# Mutating a minibinder against a bacterial carrier domain-containing protein

The target is a bacterial carrier domain-containing protein.

Target sequence: MSQYEMIYAKISDMICDAKDLEPEALTPDTTLPALELDSLDYVELMVLAKREFSVTLTAEMFIQNPHMTLRELCQAIEKQMAG

Starting binder sequence: SPNLTPEEREKRRELQALAQFLLGVLYRFARGNPGVDIRIVDRLSSIANLFANGEISEEEAERRHRAIADAAGPSQDEAVRLFKKILRILIMAA

Here is the predicted structure of the unmutated complex.
């Protein structure tokens, strides 16, 4: 499994768990606003990224791309891991 | 604890700070919802603090959470569910 695919699997699992979604409800083109994430969901994303990938996500990242897709989120994480 | 390295002590402190932030969310929820039993919220917060302090394991924290949830009844389901999310975040961060 590629690094991108591993990141996507972890992120999508967290979101499905948090929002009670079936895996089929998410695609790489799903936007974060469409998921209606609350403050705790974003904290969980930040903790997950740090724990699993050693990546620090910032609020600025989400503010600068307000229509960020799951693909874009996972690509950003992958890019930061590559250092 | 005098047995922790500086790095472990800093990680402990960060986990404790995260616990206080997340518990703030739970207490604000309780304040806004008169039907929430504050004694249940206090018991749940104790679990998070003990875990963040390193005084109980992940398994023990989950066991105590389930016991409170089972005893609380459906009127407290929202508070218990909110705490479940808090505990999951703390366990992941630890």

All structures and binding outcomes here are computed predictions, untested by experiment.

## Alanine 93 to leucine

Ala93, in the binder's fourth helix, only grazes the target's Val47. With leucine here, the design is predicted to bind more weakly than the starting binder, which remains the current lead. No reliable bound structure emerges, so crowding by the larger side chain is only a possible explanation.

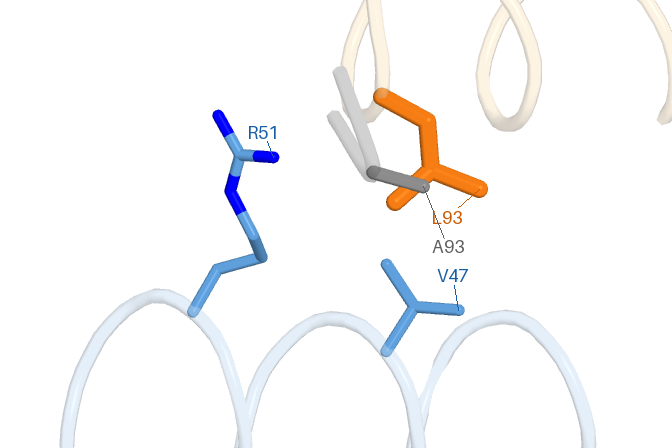
Alanine 93 to leucine near target Val47 and Arg51, with the old side chain in gray, the new one in orange and target residues in blue. Throughout, dashed lines are the polar contacts of just the one model drawn; the discussion ignores those that don't recur across predictions.

## Isoleucine 89 to leucine

Ile89, also in helix 4, rests against the target's Val43 and Glu44. Swapping it for leucine weakens predicted binding and leaves the binder's placement uncertain. The two residues are equal in size and both hydrophobic, but isoleucine branches closer to the backbone, which suggests that shape matters here.

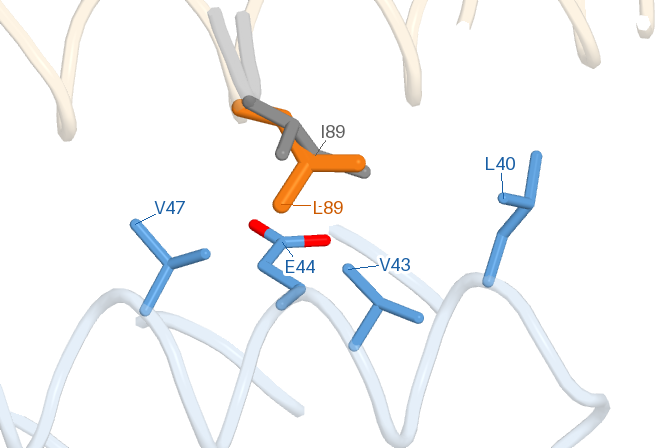
Isoleucine 89 to leucine, with target Leu40, Val43, Glu44 and Val47.

## Lysine 85 to tyrosine

One turn earlier in helix 4, Lys85 forms salt bridges with the target's Asp38 and Asp41 and leans on its Leu40. The tyrosine design is predicted to bind more weakly, and its contacts are unclear. A neutral ring cannot make salt bridges, so the two aspartates probably lose their charged partner.

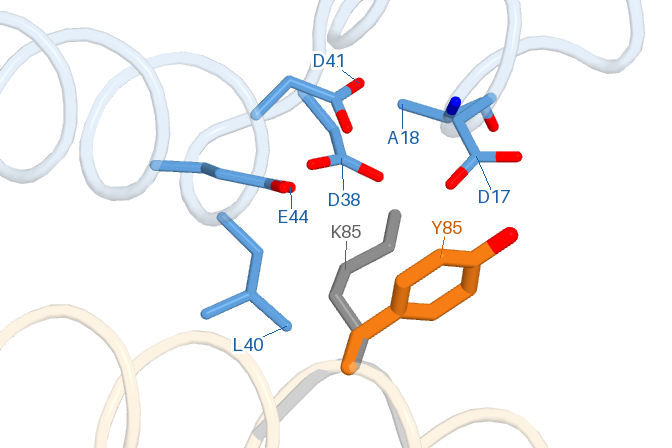
Lysine 85 to tyrosine, overlaid on the current lead's pose beside target Asp38, Leu40 and Asp41.

## Lysine 85 to leucine

Leucine offers a purely hydrocarbon side chain where Lys85 meets the target's Leu40, Asp38 and Asp41. Predicted binding is weaker, with no well-defined complex. Leucine could in principle suit Leu40, but that seems insufficient to replace the positive charge.

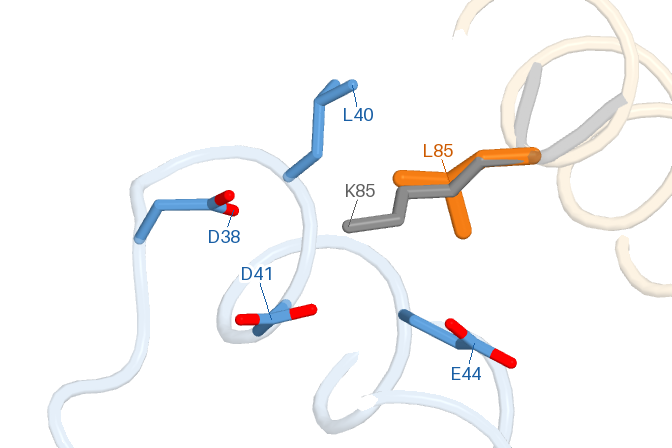
Lysine 85 to leucine, placed on the current lead's pose near target Asp38, Leu40 and Asp41.

## Methionine 92 to aspartate

Near the end of helix 4, Met92 lies across the target's Val47, Leu48 and Arg51. Aspartate in its place is predicted to make the design bind more weakly, without a dependable pose. Although it might pair with the arginine, a short, charged side chain is probably a poor cover for the two hydrophobic residues.

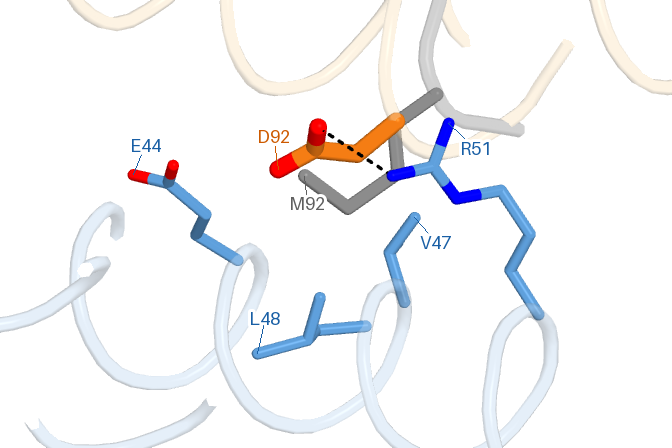
Methionine 92 to aspartate, with target Val47, Leu48 and Arg51.

## Leucine 18 to methionine

Over in helix 1, Leu18 just brushes the target's Val43. The methionine design is predicted to bind about as tightly as the current lead, and the mutation is not kept.

Met18 makes a similarly faint contact with target Val47. Elsewhere, binder Arg88 gains a salt bridge to target Asp17, while binder Lys85 comes near the like-charged target Lys19. These changes may roughly cancel.

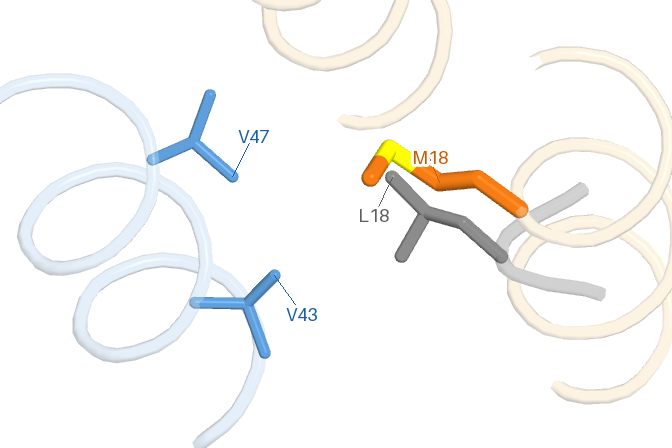
Leucine 18 to methionine beside target Val43 and Val47.

## Isoleucine 89 to arginine

This mutation puts a long, positive side chain where Ile89 touches the target's Val43 and Glu44. The design is predicted to bind more weakly. It has no trustworthy pose, but any attraction to Glu44 apparently fails to make up for losing isoleucine's compact fit.

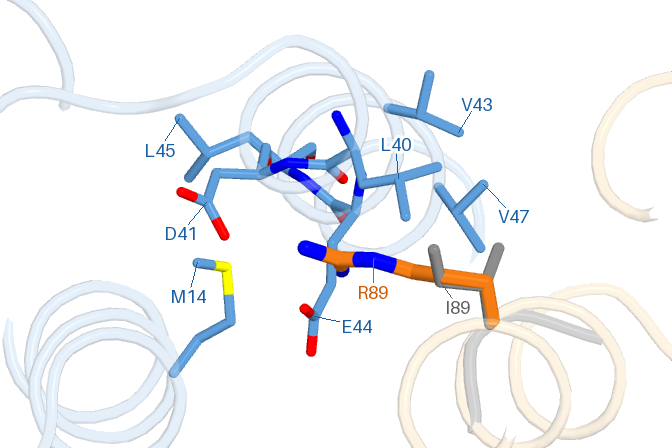
Isoleucine 89 to arginine, overlaid on the current lead's pose near target Asp41, Val43 and Glu44.

## Isoleucine 89 to tyrosine

Tyrosine brings a ring and a hydroxyl group to Ile89's spot against target Val43 and Glu44. Weaker binding is predicted, and the arrangement of the complex is unresolved. A long, flat side chain may sit badly on a surface that suits a short, branched one.

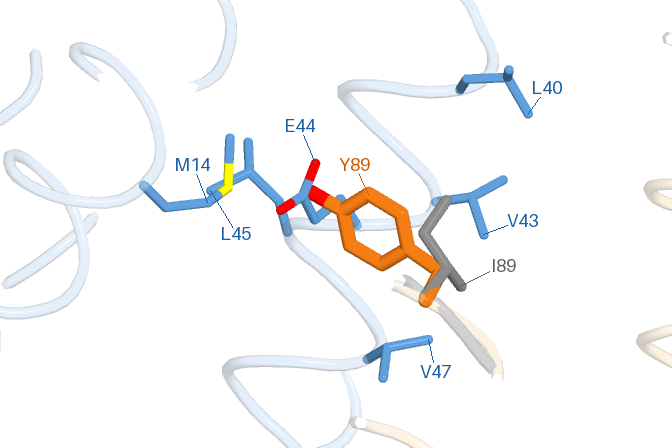
Isoleucine 89 to tyrosine, set on the current lead's pose with target Leu40, Val43 and Glu44.

## Isoleucine 89 to phenylalanine

Phenylalanine presents the same ring, minus the hydroxyl, to Ile89's target partners Val43 and Glu44. This design, too, is predicted to bind more weakly than the current lead and cannot be placed reliably. The hydroxyl is therefore unlikely to be tyrosine's only problem.

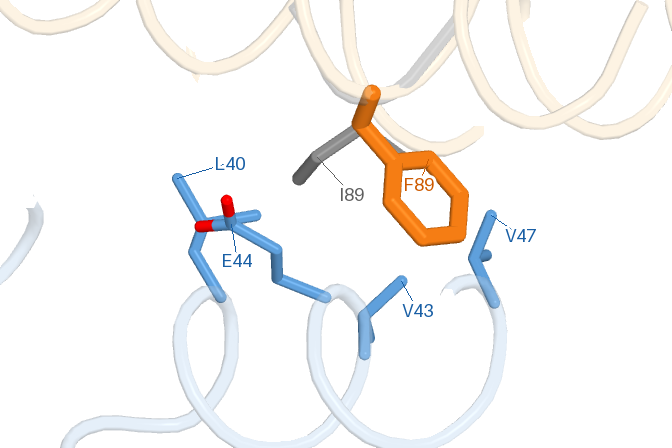
Isoleucine 89 to phenylalanine, overlaid on the current lead's pose by target Val43, Glu44 and Val47.

## Lysine 85 to valine

Small, branched valine replaces the lysine that spans the target's Asp38, Leu40 and Asp41. The prediction is for weaker binding, with no settled contacts. Tyrosine, leucine and valine differ in shape but are all uncharged, which points to the missing salt bridges as the shared cause.

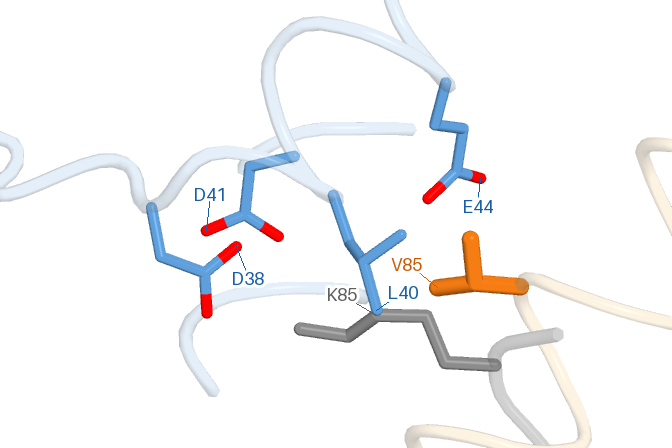
Lysine 85 to valine, with target Asp38, Leu40 and Asp41.

## Isoleucine 89 to lysine

Where Ile89 meets target Val43 and Glu44, lysine supplies a slender hydrocarbon stem with a positive tip. The resulting design is predicted to bind more weakly, and its position on the target is uncertain. As with arginine, a flexible, charged chain seems a poor substitute for snug packing.

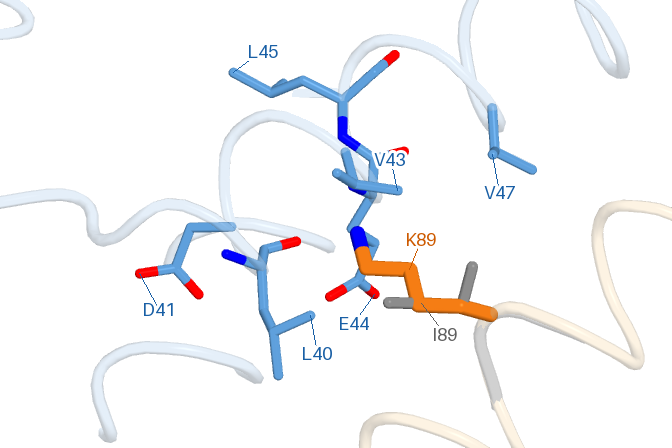
Isoleucine 89 to lysine, placed on the current lead's pose near target Asp41, Val43 and Glu44.

## Arginine 88 to lysine

Arg88 in helix 4 forms a salt bridge with the target's Glu44, and lysine carries the same charge on a smaller head. This design is predicted to bind far more tightly and becomes the current lead, so Lys88 is carried forward.

Lys88 bridges to both Asp17 and Glu44 on the target and also lies against Glu44. Binder Met92 gains contact with that glutamate too. Since the charge is unchanged, geometry is the likely reason: lysine may fit between the two acidic residues more easily than arginine's broad, flat tip.

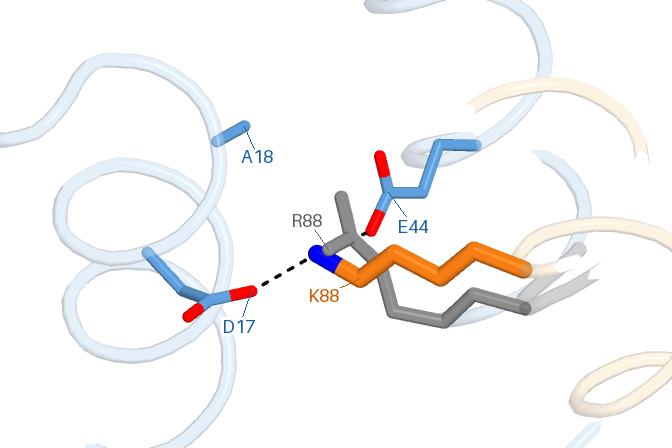
Arginine 88 to lysine, with target Asp17, Ala18 and Glu44.

## Leucine 22 to tryptophan

Leu22 in helix 1 makes only light contact with the target's Leu40 and Val43. With tryptophan here, the design is predicted to bind far more weakly than the current lead. No clear complex is modelled, though the double ring may simply be too large. A light contact need not mean there is room to spare.

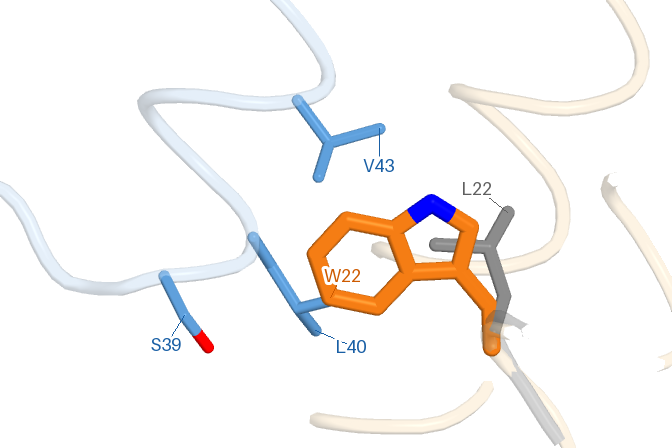
Leucine 22 to tryptophan, overlaid on the current lead's pose beside target Ser39, Leu40 and Val43.

## Isoleucine 89 to methionine

In the current lead, Ile89 nestles against target Leu40 as well as Val43 and Glu44. Changing it to methionine sharply weakens predicted binding and leaves the pose in doubt. Methionine is hydrophobic but unbranched and flexible, so this result, like that for leucine, suggests a need for isoleucine's particular shape.

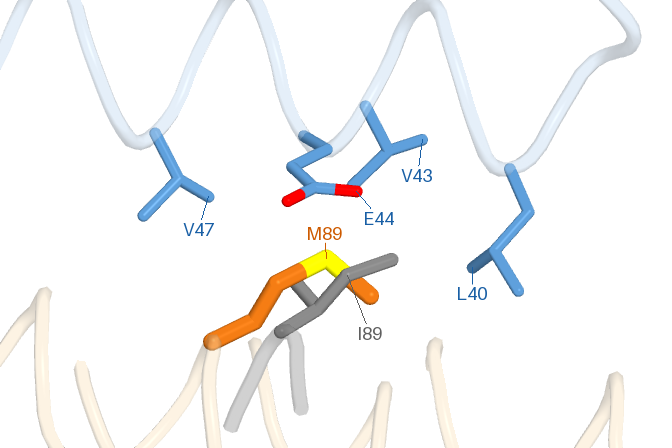
Isoleucine 89 to methionine among target Leu40, Val43, Glu44 and Val47.

## Lysine 11 to tryptophan

Lys11 in helix 1 sits close to another positive charge, the target's Arg51. Tryptophan leaves predicted binding essentially unchanged, and the current lead keeps its lysine. Trp11 finds no consistent contact with the target, and the repulsion it removes is probably minor.

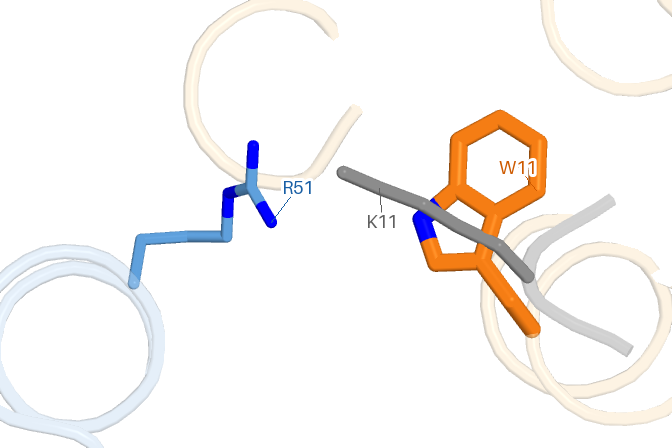
Lysine 11 to tryptophan, shown with target Arg51.

## Isoleucine 89 to lysine, alongside Lys88

Lysine again replaces Ile89, which touches target Leu40, Val43 and Glu44, this time with Lys88 next door. The design is predicted to bind much more weakly, with no credible bound arrangement. Whichever positive residue occupies position 88, its neighbor appears to need a compact hydrophobic side chain.

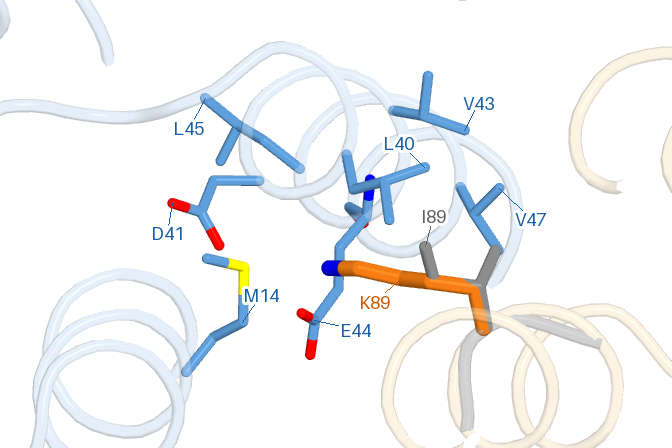
Isoleucine 89 to lysine, set on the current lead's pose with target Leu40, Val43 and Glu44.

## Lysine 85 to tyrosine, alongside Lys88

Lys85 still pairs with target Asp38 and Asp41 and rests on Leu40 in the current lead. Introducing tyrosine makes predicted binding far weaker, and the new contacts cannot be assigned. The salt bridges from Lys88 involve different target residues and apparently cannot stand in for these.

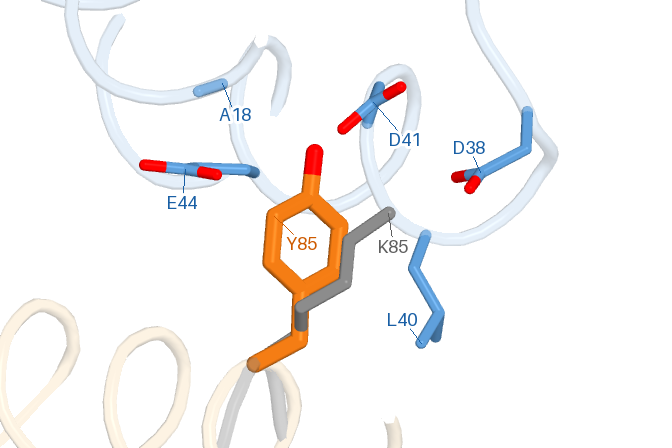
Lysine 85 to tyrosine, overlaid on the current lead's pose near target Asp38, Leu40 and Asp41.

## Isoleucine 89 to tryptophan

The largest side chain takes Ile89's place against target Leu40, Val43 and Glu44. This design is predicted to bind far more weakly and lacks a convincing pose. Its bulk may hold helix 4 away from the target, in keeping with the shape preference that the other replacements suggest.

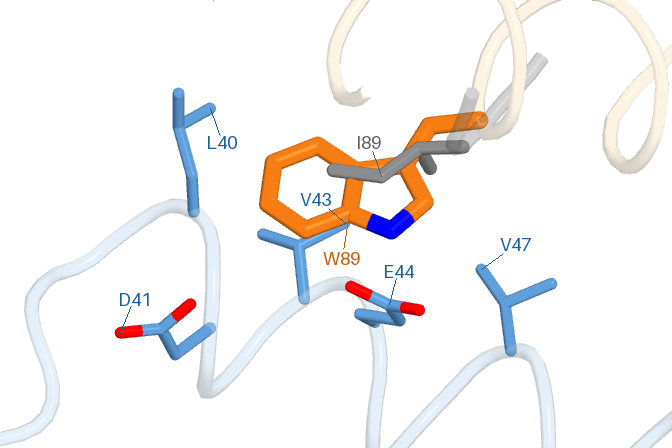
Isoleucine 89 to tryptophan, with target Leu40, Val43, Glu44 and Val47.

## Leucine 18 to phenylalanine

In the current lead, Leu18 on helix 1 skims the target's Val43 and Val47. With phenylalanine, the design is predicted to bind more tightly, and it takes over as the current lead.

Phe18 packs against both valines. Elsewhere, binder Met92 loses its contact with target Glu44, and binder Ala94 loses a backbone hydrogen bond to target Arg51. The ring probably outweighs these losses by covering a hydrophobic patch that leucine, and methionine in the earlier design, hardly reach.

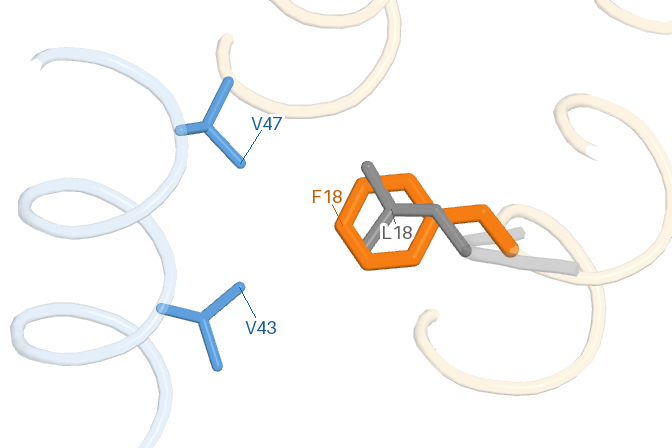
Leucine 18 to phenylalanine beside target Val43 and Val47.

## Arginine 88 to lysine with leucine 18 to phenylalanine

The best design overall combines these two mutations. It is predicted to bind far more tightly than the starting binder, and its interface is modelled with confidence.

Final binder sequence: SPNLTPEEREKRRELQAFAQFLLGVLYRFARGNPGVDIRIVDRLSSIANLFANGEISEEEAERRHRAIADAAGPSQDEAVRLFKKILKILIMAA

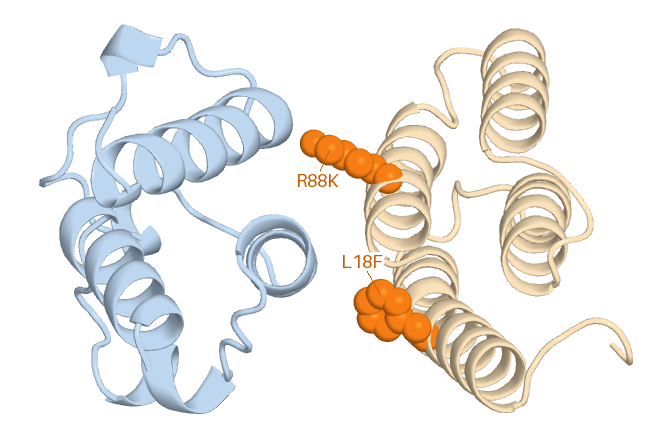
The whole final complex, with the target in pale blue, the binder in pale orange and the mutated side chains, Phe18 and Lys88, as orange spheres.

## What this target wants from a binder

The predictions favor a binder that covers the target's hydrophobic Leu40, Val43, Val47 and Leu48 while placing positive charges at the acidic residues alongside. Helix 4 carries most of the interface. Lysine is favored at position 85, pairing with target Asp38 and Asp41, and over arginine at position 88, pairing with target Asp17 and Glu44. Position 89 favors isoleucine over every alternative tried, against target Leu40, Val43 and Glu44. Met92 covers target Val47, Leu48 and Arg51, and makes a backbone hydrogen bond to that arginine.

Around this core, the predictions favor phenylalanine at binder position 18 to reach target Val43 and Val47. Binder Val25 and Leu82 both contact target Leu40, though neither is varied here.

The changes to avoid, by these predictions, are removing the charge at position 85, reshaping position 89, putting aspartate at 92, and adding bulk with tryptophan at 22 or leucine at 93.